# Reshaping a minibinder against a DnaD N-terminal domain-containing protein

The target, a DnaD N-terminal domain-containing protein from Gammaproteobacteria, or possibly one domain of it: MTQDASASSSGEQKAAPKKTDAFTQKWGKSTKSAGWTAIPNILIYRQKSLGLSPLDLNILLHLMTYWWQDEQKPYPSKATLAQAIGVTSGTIQKRIRGMEAAGFIKRIERRRESNRSDTNEYDLSPLRDLLLPHAEEELRERRKKHAERQKRKTTVTKPSSE

The starting binder, 74 residues long: MSEELREKLERELEELAPEAVKVARELGQDEEQSALNYFRMRAGTLLIDEGLSEKEAMEMIEEEWERLAPKYFN

Structure prediction before any mutation:
């Protein structure tokens, strides 16, 4: 369970306890070592405008912990997701199928000819594609706000009465 | 599928559009695109509950959006 080193480190020796990264400072070593998944803030910021329910977002967060790693781990069963989230597996199935129908995720059919009952894999690239214009707009808004602050700062520092 | 389902989808669009537009305005986003995202999710859930496959639902959603959107946008 040492996969989180890729997010914070350069691969150097982690023998220097005084160089604690921000994640470790906030969450502690054990939590970091247990694993973590990067979540784009834009998904969180725009969940309402994307039409995602809280349950949909929760399911997507779980799927992201597997999708992030590319085939490194089998995806959880719907029963496993249901247990983790605290709803029925039928509820999980309905939401996942709804998100598939809506074009937010895509089911991977690698094993359709052999045994397709054990695990489903999901491609979240449709969600990534849906997020892209939101991220670009957010960056434009940040640049616009930064430029406006620089203009106001310059205006205030110039003596208007002078 | 049935005309009843098409009527349900139109009601969903009528109900969701004000909120989708409000959210898009708050975020500086395209109003029609926001409504499309809301429609896809609501219609997807409804059609799956009505027994359509994911592919059937995606197709019907696309067809109904093309038919309905001009009434509300552009």
């Amino acid at each position: 369970m040492t996969q989180d080193a890729s997010a914070s480190s350069s691969g150097e020796q982690k023998a220097a306890p005084k160089k604690t990264d921000a994640f470790t400072q906030k969450w502690g070593k054990s939590t970091k070592s247990a694993g973590w998944t990067a979540i784009p803030n834009i998904l969180i910021y725009r969940q309402k405008s994307l039409g995602l329910s809280p349950l949909d977002l929760n399911i997507l967060l779980h799927l992201m912990t597997y999708w992030w790693q590319d085939e490194q781990k089998p995806y959880p069963s719907k029963a496993t997701l249901a247990q983790a989230i605290g709803v029925t597996s039928g509820t999980i199935q309905k939401r996942i199928r709804g998100m598939e129908a809506a074009g937010f995720i895509k089911r991977i059919e690698r094993r359709r000819e052999s045994n397709r009952s054990d695990t489903n894999e999901y491609d979240l690239s449709p969600l990534r594609d849906l997020l892209l214009p939101h991220a670009e707009e957010e960056l434009r808004e940040r640049r616009k706000k930064h430029a406006e602050r620089q203009k106001r700062k310059t205006t205030v520092t110039k003596p208007s009465s002078e | 599928m049935s005309e009843e389902l098409r009527e349900k989808l139109e009601r969903e669009l009528e109900e969701l559009a004000p909120e989708a537009v409000k959210v898009a305005r708050e975020l500086g986003q395209d109003e029609e695109q926001s409504a499309l995202n809301y429609f896809r999710m609501r219609a997807g859930t409804l059609l799956i509950d009505e027994g359509l496959s994911e592919k059937e639902a995606m197709e019907m959603i696309e067809e109904e959006w093309e038919r309905l959107a001009p009434k509300y946008f552009n």

Let's begin with the site. On one side lay the target's R46, K48 and a loop around G51. On the other, a helix presented the basic K94, R95 and R97, then the small A101 and A102. The binder laid its second helix across both, flanked by its first and third.

Every structure and verdict here is a prediction from a modelled interface, not a measurement. Each trial changed the best binder so far, which we'll call the reference.

## Trial 1: E to K at position 19, R to M at 40, I to Y at 48

The binder's E19 formed a salt bridge with target K48, while R40 touched target A102 and I48 lay against target R97 and A101. Modelling these changes suggested poorer binding. No reliable pose emerged, though placing lysine opposite lysine may have contributed.

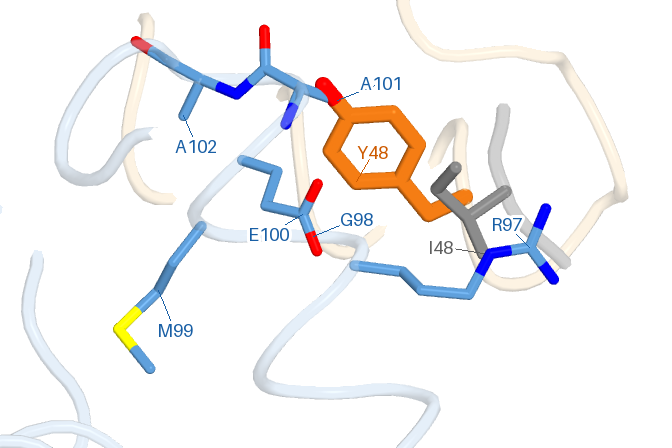
I to Y at position 48, overlaid on the earlier pose near target R97 and A101, with the old side chain gray, the new orange and target residues blue. Each close-up shows one of several predicted models, with close polar atoms joined by dashes; some don't hold up in repeat predictions, and the text doesn't count them.

## Trial 2: G to T at position 44, M to E at 58

The binder's G44 grazed target G98 and A101, and M58 rested on that same alanine. The prediction for this pair was that binding went down. The variant could not be placed confidently; crowding at 44 or charge beside a nonpolar patch could have been responsible.

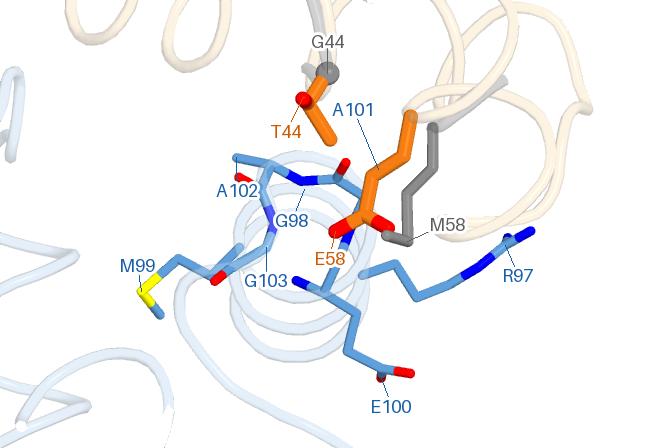
G to T at position 44 and M to E at 58, overlaid on the earlier pose near target G98 and A101.

## Trial 3: Y to Q at position 38, M to V at 41, D to N at 49

On the second helix, Y38 hydrogen-bonded to target K48's backbone, M41 nestled against target G51, M99 and F104, and D49 brushed target K94. With these changes in place, predicted engagement was worse than the reference's. The pose was uncertain, but smaller side chains may have left gaps.

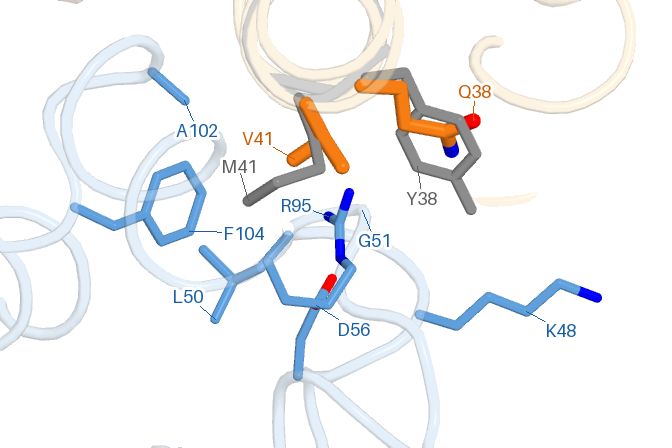
Y to Q at position 38 and M to V at 41, overlaid on the earlier pose near target K48, G51 and F104.

## Trial 4: L to M at position 27, R to F at 40

The first helix's L27 skimmed target S49, and R40 leaned on target A102. This variant's predicted grip was far tighter, and it became the reference.

M27 made only glancing contact, while F40 still met A102, perhaps suiting its methyl group better. Elsewhere, binder Q33 reached target P133, M41 reached target L52, and R42 hydrogen-bonded to target G51's backbone.

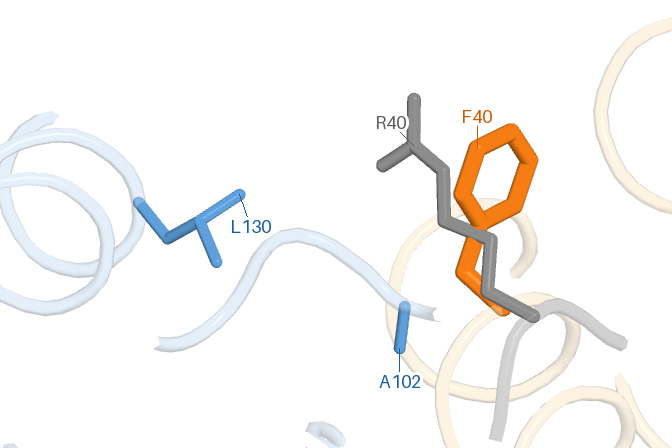
R to F at position 40, beside target A102 and L130.

## Trial 5: F to R at position 40

The binder's F40 sat on target A102. Against the reference, this reversal lost heavily on predicted affinity.

Arginine still touched A102, and contacts with target K48 returned, but the three just gained elsewhere vanished. This isolated phenylalanine's value here, which probably lay in how it seated the surrounding helix.

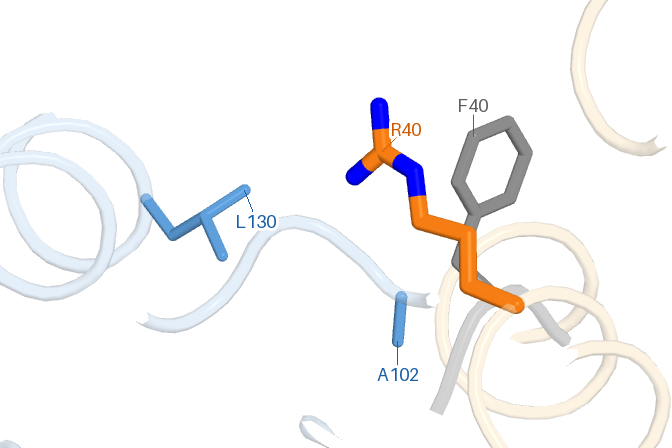
F to R at position 40, beside target A102 and L130.

## Trial 6: M to G at position 41, R to L at 42

The binder's M41 contacted target G51, L52, M99 and F104, while R42 bonded to the target's G51 backbone and paired with its D56. Modelling suggested much poorer binding. There was no dependable pose, plausibly because a hydrophobic anchor and a polar one disappeared together.

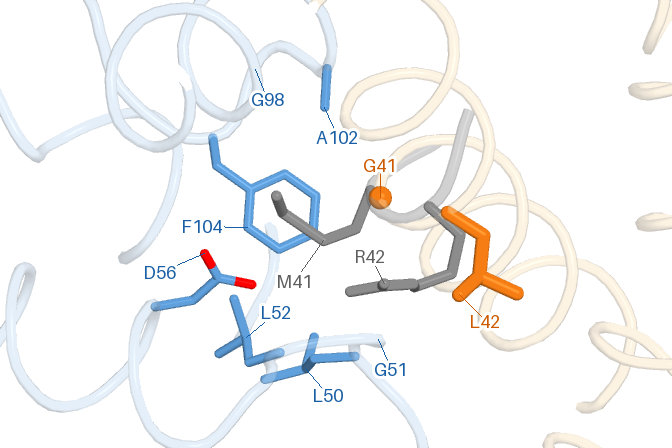
M to G at position 41 and R to L at 42, overlaid on the earlier pose near target G51, D56 and F104.

## Trial 7: E to V at position 54

On the third helix, E54 formed a salt bridge with target R97 but sat near the like-charged target E100. The computed call was that binding went up, so valine was carried forward.

V54 packed against target R97, E100 and A101, and binder I61 also reached A101. Less repulsion and more nonpolar contact apparently outweighed the salt bridge.

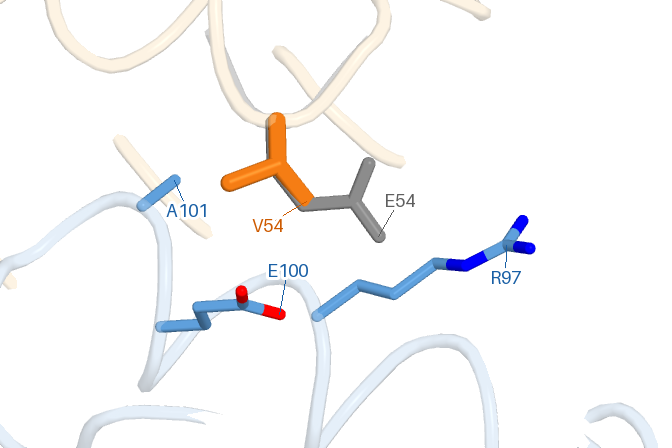
E to V at position 54, with target R97, E100 and A101.

## Trial 8: M to L at position 27, M to A at 58

The binder's M27 scarcely reached target K48 and S49, and M58 touched target A101. With both changes in place, modelled engagement was better, making this the reference.

L27 now met target R46, and A58 kept the A101 contact. Binder Q29 regained target E137, while I48 left A101. The binder may have settled differently, though neither change could be credited alone.

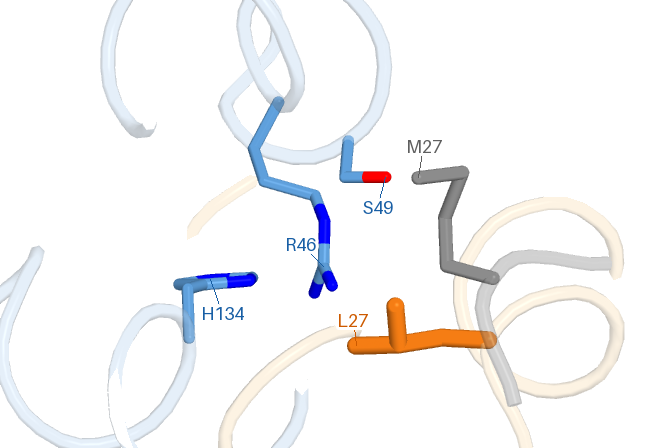
M to L at position 27, with the old binder overlaid on the new pose near target R46, S49 and H134.

## Trial 9: V to N at position 23

The first helix's V23 lay against target K48 and S49. The variant's expected grip was far looser than before. No pose was trustworthy, but a polar amide may have been a poor substitute for valine's nonpolar packing.

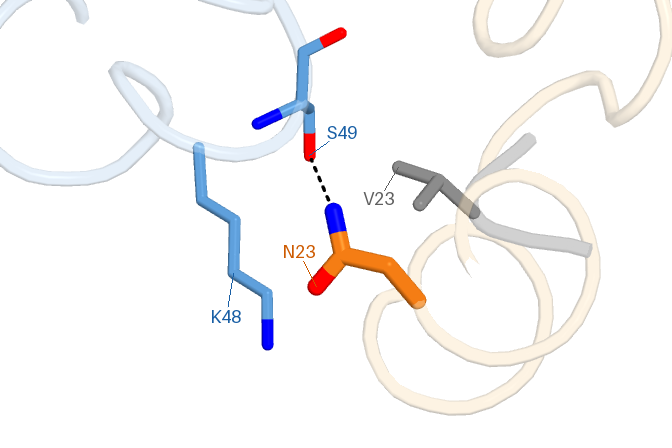
V to N at position 23, beside target K48 and S49.

## Trial 10: Q to D at position 29, R to I at 42

The binder's loop residue Q29 touched target E137 and hydrogen-bonded to target R140; R42 held target G51 and D56. Against the reference, the variant lost badly on predicted affinity. Its placement was unresolved. Aspartate may have repelled E137, and isoleucine could not supply arginine's polar bonds.

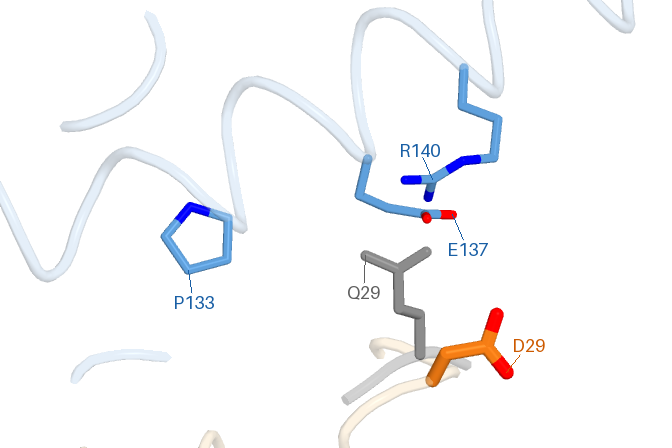
Q to D at position 29, overlaid on the earlier pose near target P133, E137 and R140.

## Trial 11: Y to F at position 38

The binder's Y38 rested against target K48, S49 and G51. Modelling this change suggested much poorer binding, with no convincing pose. Only a hydroxyl was removed, and it had no hydrogen bond to the target in the reference, so the contacts left this unexplained.

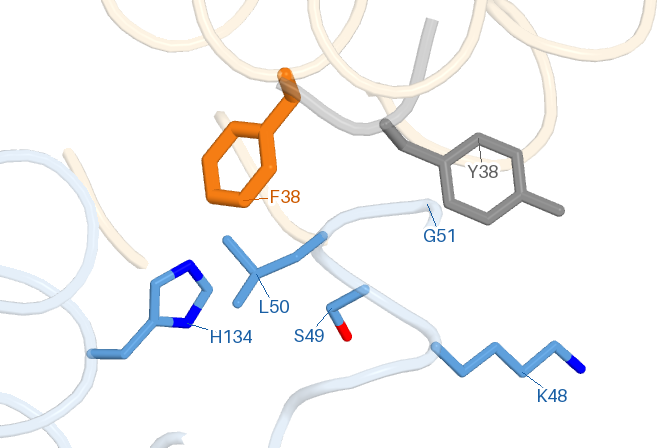
Y to F at position 38, near target K48, S49 and G51.

## Trial 12: Q to E at position 33, F to R at 40, K to D at 55

The binder's Q33 and K55 had no steady target contact, and F40 touched target A102. The prediction was that binding went sharply down.

R40 kept A102, the new acids stayed unengaged, and binder D49 gained a salt bridge with target K94. However, contacts with target L52 and E137 went, along with the G51 hydrogen bond. The resemblance to trial 5 pointed toward position 40.

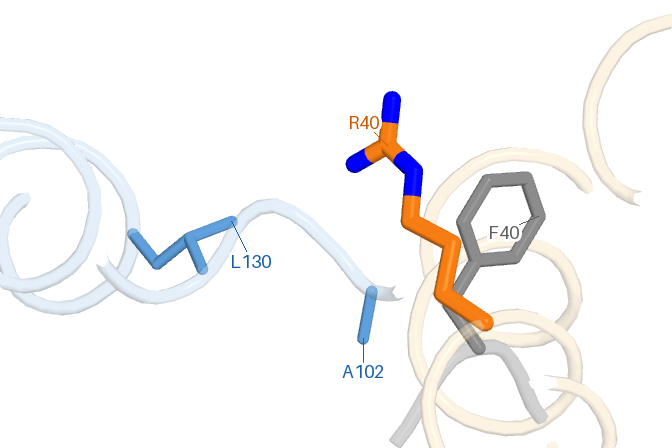
F to R at position 40, with target A102 and L130.

## Trial 13: I to N at position 48

The binder's I48 lay across target K94, R97 and G98. With asparagine in place, predicted engagement was far worse than the reference's. No clear pose emerged; isoleucine had probably suited the hydrocarbon stems of those basic side chains.

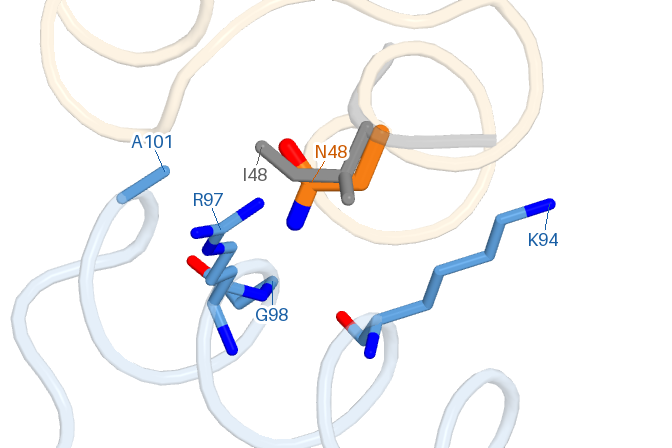
I to N at position 48, overlaid on the earlier pose near target K94, R97 and G98.

## Trial 14: I to D at position 48

Again we start from I48 against target K94, R97 and G98. This variant's modelled grip was much looser.

Binder D48 formed a salt bridge with target R95, and T45 hydrogen-bonded to it. But binder D49 lost its own bridge to R95, and the target's E137 contact and G51 hydrogen bond went too. Matching charge apparently could not replace packing.

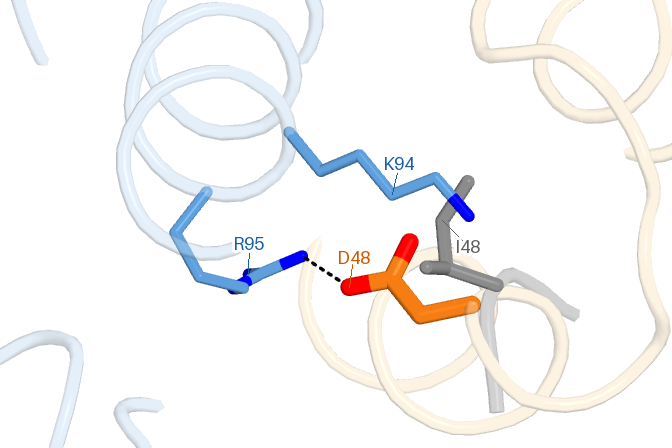
I to D at position 48, with the old binder overlaid on the new pose near target K94 and R95.

## Trial 15: L to R at position 5, Q to Y at 29

The binder's L5 had no lasting target contact, while Q29 met target E137 and R140. Against the reference, the variant lost on computed affinity.

R5 stayed unengaged. Y29 kept E137 and traded the R140 hydrogen bond for bonds to target R46 and H134. Binder D49 lost its bridge to target R95, which may have offset those gains.

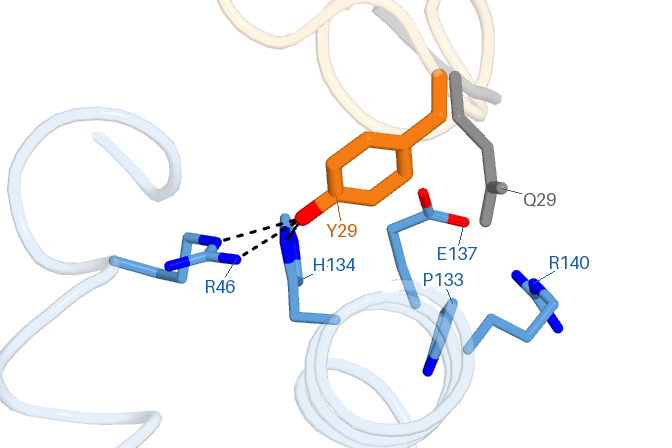
Q to Y at position 29, among target R46, H134, E137 and R140.

## Trial 16: M to Q at position 41, A to D at 58

The binder's M41 sat among target G51, L52, M99 and F104, and A58 touched target A101. Modelling suggested far poorer binding. The pose was undetermined, but both changes brought polar groups to nonpolar surfaces, where shedding water was probably costly.

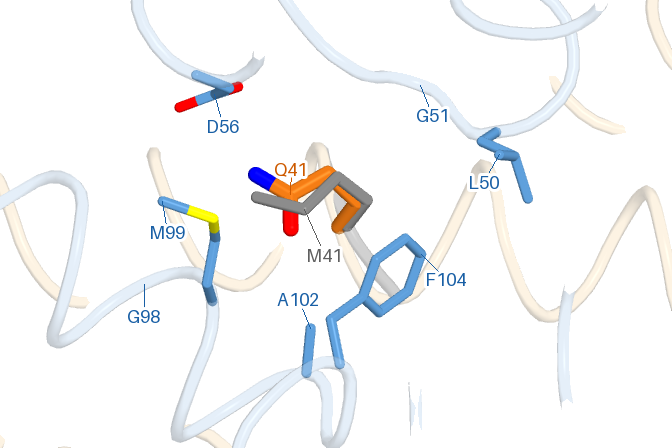
M to Q at position 41, overlaid on the earlier pose near target G51, M99 and F104.

## Trial 17: S to N at position 34, F to R at 40, A to T at 58

The binder's S34 just brushed target S49 and H134, F40 touched target A102, and A58 touched target A101. The computed call was that binding went up, and all three changes were kept.

N34 hydrogen-bonded to target H134 and T58 to target A101's backbone, while R40 stayed on A102. Binder E26 gained a salt bridge with target K48, and Y38 left target S49. The new bonds may have compensated for losing phenylalanine, though no change was isolated in this setting.

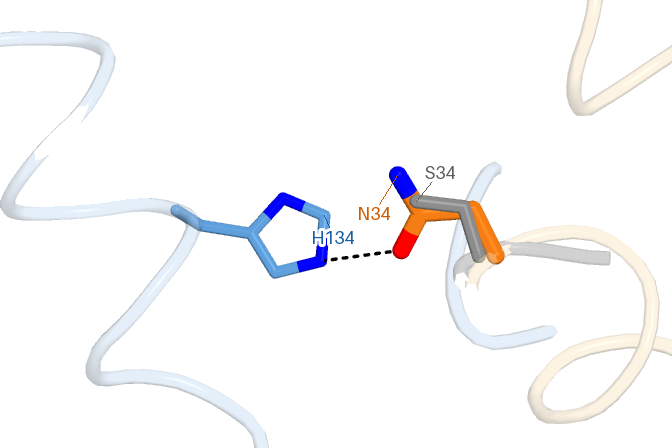
S to N at position 34, beside target H134.

## What this target wants

The best design came from trial 17, with predicted binding far better than the start's: MSEELREKLERELEELAPEAVKVARELGQDEEQNALNYFRMRAGTLLIDEGLSVKEATEMIEEEWERLAPKYFN

Positions 27 and 40 had reverted, leaving S to N at position 34, E to V at 54 and M to T at 58. Its interface was confidently modelled.

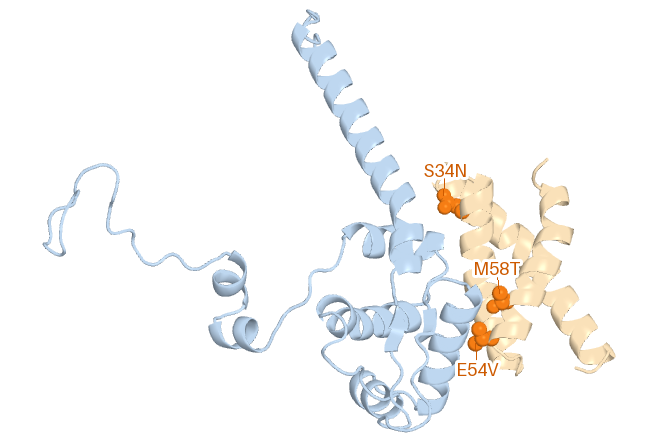
The final complex, with the target pale blue, the binder pale orange and side chains differing from the start as orange spheres.

So what should we take away? The predictions favored nonpolar packing: binder M41 against target L52, M99 and F104, I48 and V54 along the basic helix, and V23 and L27 against target K48 and R46. They also preferred tyrosine to phenylalanine at binder position 38.

Around that packing, the favored design placed polar partners: binder R42 and T58 for the target's backbone, N34 for its H134, E26 for its K48 and D49 for its R95, with Q29 resting on its E137. At position 40, phenylalanine beat arginine in the direct comparison, although the best design carried arginine.

The predictions disfavored asparagine at binder position 23, asparagine or aspartate at 48, and glutamate at 54. Less certainly, because those changes came in groups, they argued against shrinking M41 or making it polar, replacing R42 with a hydrophobic residue, and putting acids at 29 or 58.